User: The target is a lysozyme inhibitor LprI-like N-terminal domain-containing protein, possibly just one domain of it: MKKIMILAVSLIVSISSFAGYKDDMMIRMEIKEKSVEKSFGGSNAEMKNAAAAIYEGWDEELNKVYKLLMAKLSKNEQLKLRDEERAWIKKRDKKAKAEANTFCDTVNGERLCGTGYGLAYTESLIATTKERAVELSKRYEKLK

The starting binder is this nanobody: EVQLVESGGGLVQAGGSLRLSCVASGITFSSRFMAWYRQPPGNERDWVATILSSTTFYADSVKGRFTVSRDNAKNTLYLQMNSLEPEDTATYYCWDFYYKIWGQGTLVTVSS

Where do they meet?

Model: On a helical surface of the target. With residues numbered sequentially along each chain, binder F33 in CDR1 lies against target F103, L119, A120 and E123. CDR2 and framework W47 gather around target F40, while CDR3 reaches target M47, T102, F103 and T115. Framework D60 and K63 form salt bridges with target K38 and E37, respectively. All structures and outcomes here are predictions, with no binding measurements behind them.

User: What does S53T+Y98R do?

Model: It ranks lower than the start, which remains the parent, the best design so far. In CDR3, R98 trades tyrosine's hydrogen bond to the target T102 backbone for salt bridges with target E99 and E123. In CDR2, T53 bonds to target E33 and K130 instead of E123. The pose shifts, and binder W47 and T50 lose contacts with target F40, which may outweigh the new charge pairs.

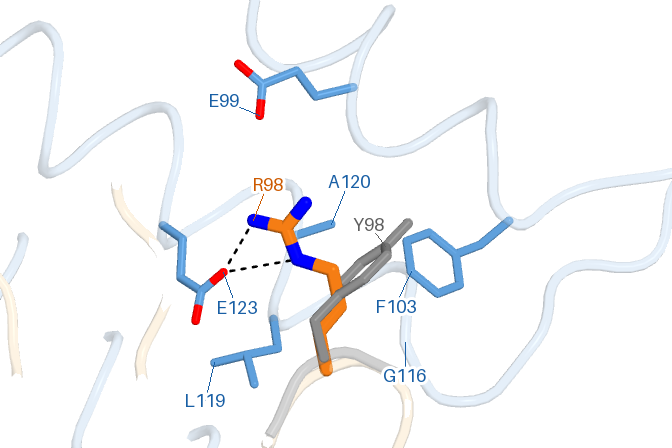
Y98R near target E99, F103 and E123, with the old binder laid onto the new pose, the old side chain gray, the new one orange and target residues blue. Dashes in these pictures mark polar contacts in a single prediction; some don't hold up in repeat predictions, and the text doesn't count them.

User: And Y98A alone?

Model: That is a predicted gain, and it becomes the parent. Alanine keeps contact with target F103 but gives up T102. The pose shifts: binder F33 reaches target F40 and forms a backbone hydrogen bond to E123, and binder L52 meets target I126, though T50 and S53 in CDR2 lose hydrogen bonds. Removing the ring may let the other loops settle more favorably.

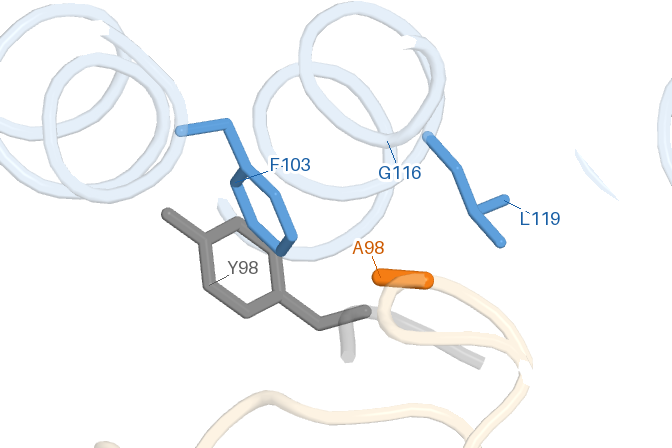
Y98A beside target F103, G116 and L119, with the old binder laid onto the new pose.

User: How does T50V+F57H fare?

Model: It ranks far lower. Both parent residues sit in CDR2 and touch target F40, with F57 also reaching target E33, E37 and I54. V50 has no stable contact, and H57 sits by target K34 and hydrogen-bonds to E37. Binder W47 also leaves target F40 and G41 as the pose shifts. Uncovering F40 is a plausible cause, though neither replacement is tested alone.

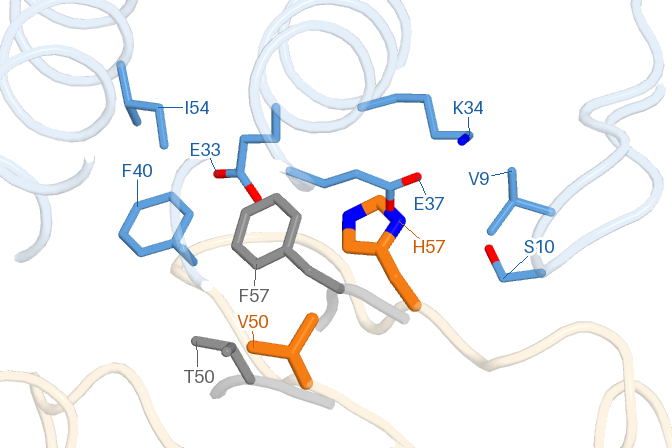
T50V+F57H with target E33, K34, E37, F40 and I54.

User: What about A98F+K100T?

Model: This CDR3 mutant shows a predicted loss. F98 keeps target F103 and adds G116, while T100 drops lysine's glancing contacts with target N44 and T115. Binder T50 and S53 gain hydrogen bonds, but the F33 backbone bond to target E123 goes, as do CDR2 contacts with target I126 and K130. Bulk at binder 98 may undo the fit that alanine allows.

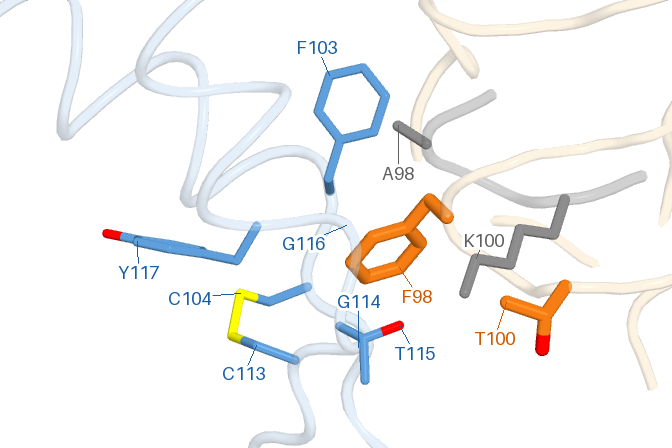
A98F+K100T near target F103, T115 and G116.

User: What happens with F57W+Y58F?

Model: It ranks lower. In CDR2, W57 still covers target E37, F40 and I54 but no longer E33. F58 only grazes target E37, where Y58 makes a backbone hydrogen bond, and the bridge from binder D60 to target K38 disappears. Since that hydrogen bond uses the backbone, a displaced strand may matter more than the missing hydroxyl.

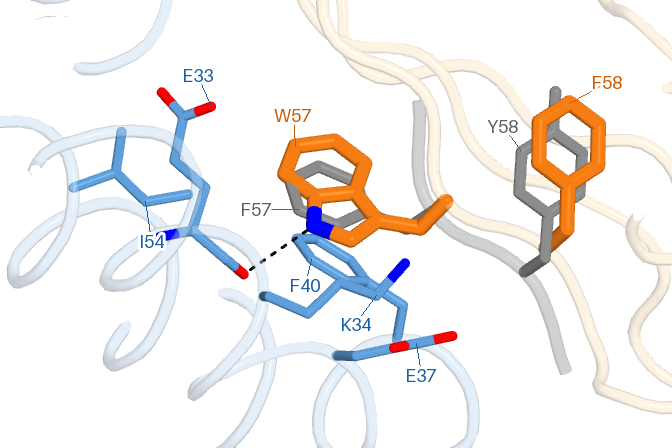
F57W+Y58F beside target E33, E37, F40 and I54.

User: And S31T+F33P in CDR1?

Model: The result is a predicted loss. Binder T31 turns a faint contact with target E99 into a hydrogen bond. P33 still touches target L119 and E123 but loses F40, A51 and the backbone bond to E123. Proline has no amide hydrogen to donate, which could explain that broken bond. New hydrogen bonds from binder T50 and Y99 apparently do not compensate.

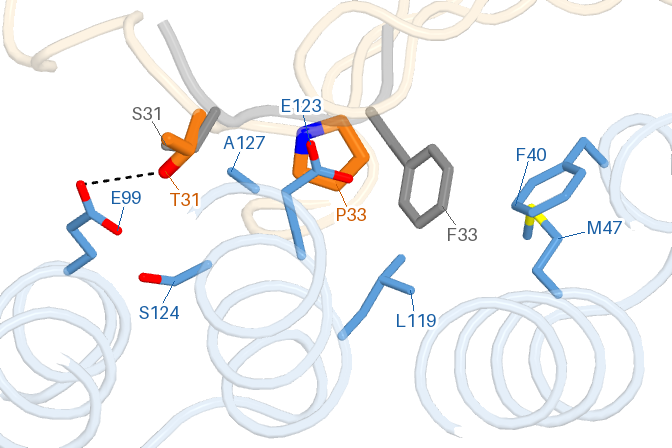
S31T+F33P with target F40, E99, L119 and E123.

User: What does R32Y+S54P give?

Model: A large predicted loss. In the parent, R32 in CDR1 rests against target F103 and forms a salt bridge with E123, while S54 in CDR2 hydrogen-bonds to target K130. Neither new residue holds a lasting contact. Tyrosine lacks the charge and proline the hydroxyl, so losing these polar anchors probably matters, though their shares cannot be separated.

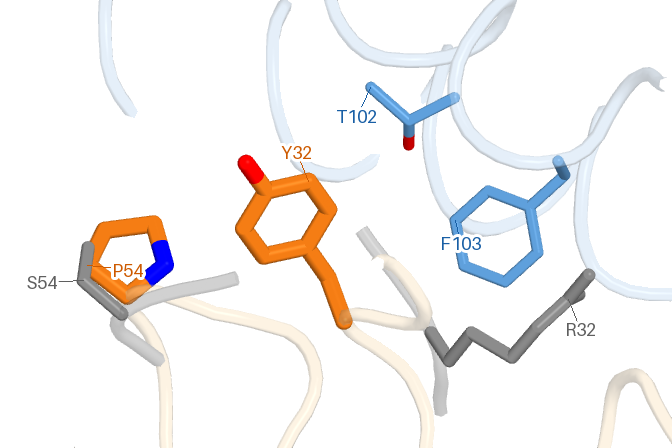
R32Y+S54P with target T102 and F103, the old binder laid onto the new pose.

User: How about R32L+F33D?

Model: It ranks far lower. The binder cannot be placed reliably, so there are no new contacts to read. Chemically, the pair removes the positive partner of target E123 and puts a carboxylate near that glutamate and the target's hydrophobic F40 and L119. Both changes could be costly.

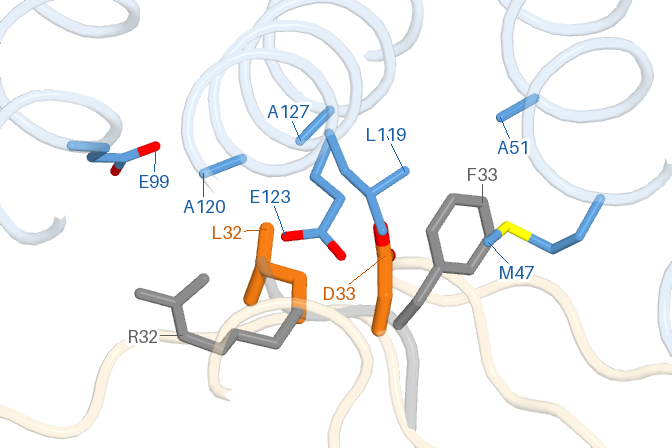
R32L+F33D laid onto the earlier design's pose, near target M47, L119 and E123.

User: Where does F33G+Y99R rank?

Model: About level with the parent, which stays. G33 loses the ring's contacts with target F40, A51 and L119 but keeps the backbone hydrogen bond to E123. In CDR3, R99 touches target F103 as tyrosine does and adds a hydrogen bond to T102, while binder S31 gains one to target E99. These additions may offset the missing ring, or the backbone bond may matter more than the ring does.

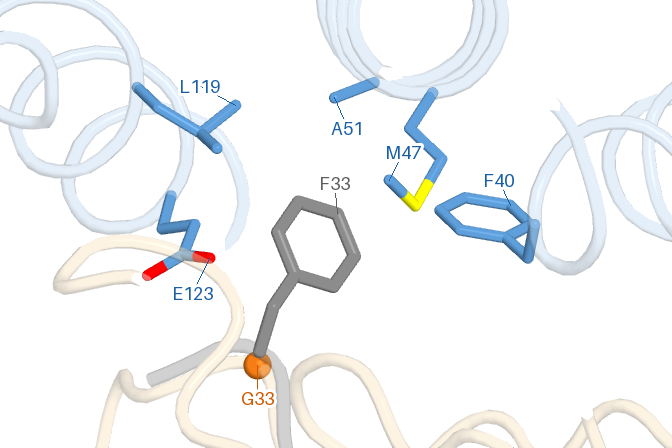
F33G among target F40, M47, A51, L119 and E123.

User: What about F33R alone?

Model: That brings a large predicted loss, without a trustworthy pose. Arginine could in principle pair with target E123, but the phenylalanine it replaces also lies among target F40, A51 and L119. That mostly nonpolar setting seems poorly suited to a charge.

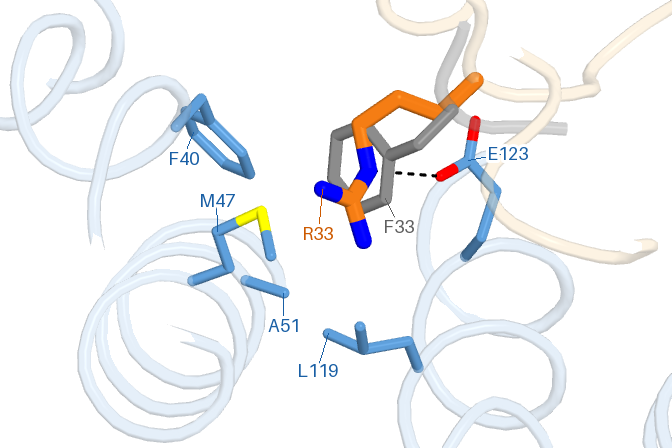
F33R with target F40, A51, L119 and E123.

User: And F33L+T55S?

Model: It ranks far higher and becomes the parent. L33 keeps target F40, L119 and E123, including the backbone bond, and exchanges A51 for M47. In CDR2, S55 hydrogen-bonds to target E33, which threonine only rests against. A branched aliphatic side chain may fit the nonpolar patch better than a flat ring, but either replacement could supply the predicted gain.

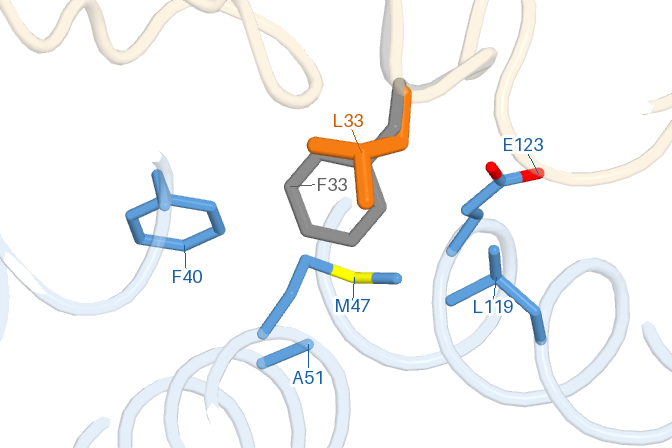
F33L among target F40, M47, A51, L119 and E123.

User: What does A98Y+Y99W do?

Model: It gives a predicted loss. Y98 reaches beyond target F103 to G116, L119 and A120 and hydrogen-bonds to E123, while W99 simply keeps tyrosine's contact with target F103. Other hydrogen bonds appear, and binder L33 stops leaning on target E123. The contacts do not readily explain the result, though it fits the earlier signs that bulk at binder 98 is disfavored.

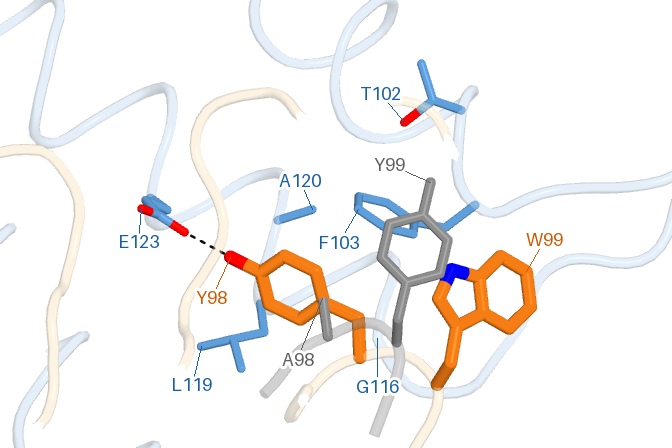
A98Y+Y99W near target F103, G116, L119, A120 and E123.

User: How does L52Q+F57Y fare?

Model: This CDR2 mutant ranks far lower. Q52 keeps target E123 but loses leucine's contacts with F40 and I126. Y57 retains target E33, E37 and F40 but loses I54, and binder L33 leaves target M47. Both replacements add polar groups against hydrophobic surface, where shedding water probably earns little in return.

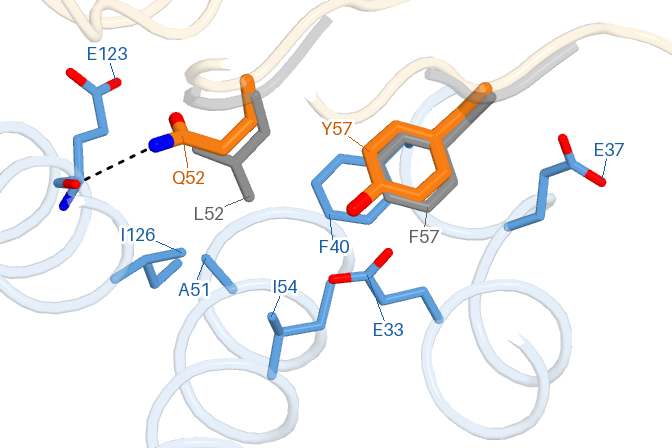
L52Q+F57Y with target E37, F40, I54, E123 and I126.

User: What about L33E+Y99N?

Model: The predicted loss is large, and no dependable pose emerges. In the parent, L33 lies among target F40, M47 and L119, and binder Y99 rests on target F103. Glutamate would bring negative charge into that patch, beside target E123, while asparagine removes an aromatic partner for F103. The result matches the other mutants charged at binder 33, though Y99N may contribute.

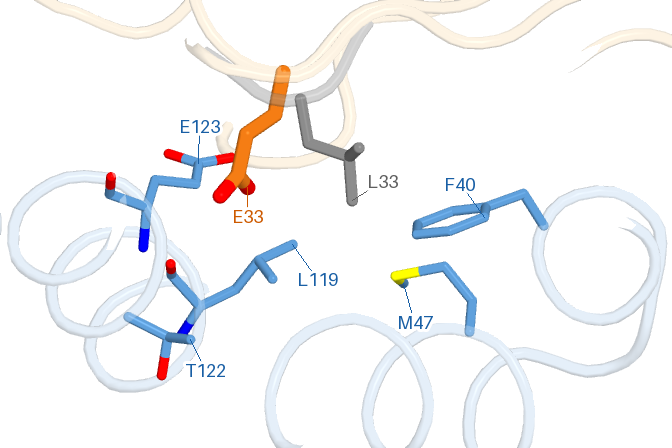
L33E laid onto the earlier design's pose, near target F40, M47, L119 and E123.

User: And R32H+Y99L?

Model: It ranks lower. Both new residues still touch target F103, but H32 lacks arginine's salt bridge with target E123. Histidine is shorter and mostly neutral, so the missing bridge is a likely cause, though the loss of the ring at binder 99 cannot be excluded.

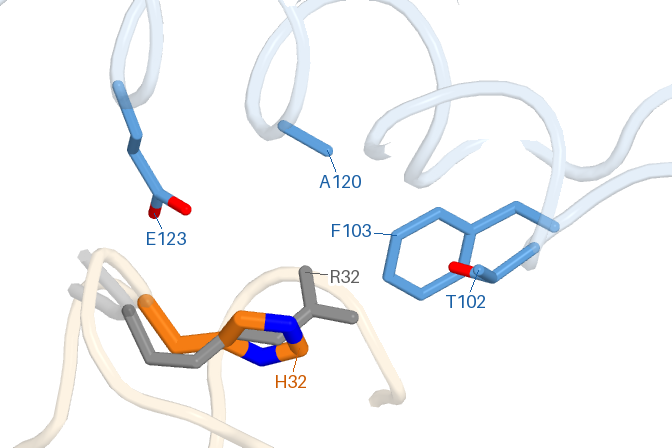
R32H beside target T102, F103, A120 and E123.

User: What happens with S53G+K100D?

Model: There is a predicted gain, and this mutant becomes the parent. S53 in CDR2 only brushes target I126 and A127, and K100 in CDR3 hydrogen-bonds to target T115, but neither new residue contacts the target consistently. Instead, binder W95 now meets target M47 and binder F97 reaches target N44 and K48, while L33 gives up packing against target M47 and E123. The benefit seems indirect, perhaps through a resettled CDR3, and cannot be assigned to either replacement.

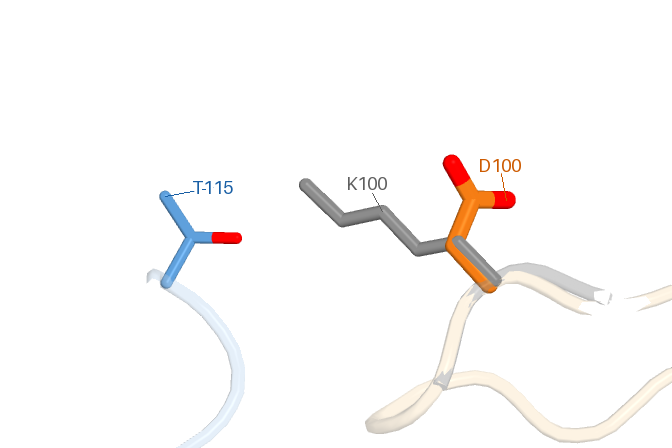
K100D near target T115.

User: Which design ranks highest overall?

Model: The one carrying F33L+S53G+T55S+Y98A+K100D, which ranks far higher than the start and has a confidently predicted interface. Its sequence is: EVQLVESGGGLVQAGGSLRLSCVASGITFSSRLMAWYRQPPGNERDWVATILGSSTFYADSVKGRFTVSRDNAKNTLYLQMNSLEPEDTATYYCWDFAYDIWGQGTLVTVSS

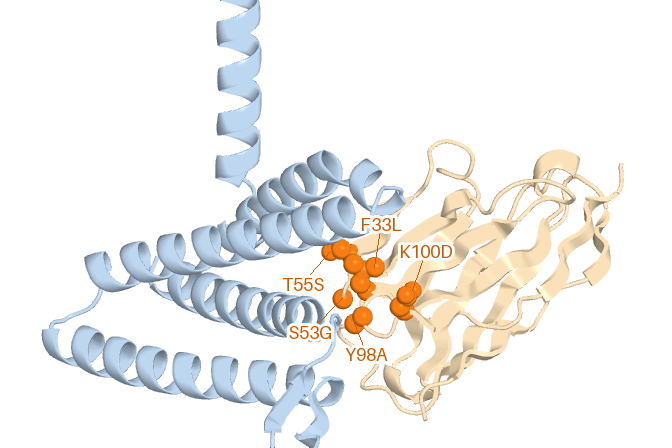
The whole final complex, with the target pale blue, the binder pale orange and the side chains that differ from the start as orange spheres.

User: What does this target want from a binder?

Model: The predictions favor hydrophobic cover over target F40, supplied by binder L33, W47, T50, L52 and F57. In CDR3, aromatic W95 and F97 cover target M47, while small A98 and Y99 meet target F103. Binder 33 does best as an uncharged residue able to make the backbone bond to target E123, with leucine in the top design.

Around that core, they favor polar partners: binder R32 for target E123, serines at 54 and 55 for target K130 and E33, and framework D60 and K63 for target K38 and E37. Binder 53 and 100 appear to need no direct contact.

They disfavor charge or proline at binder 33, bulky residues at 98, added polarity at 52 and 57, and removal of R32, although much of that evidence comes from paired replacements.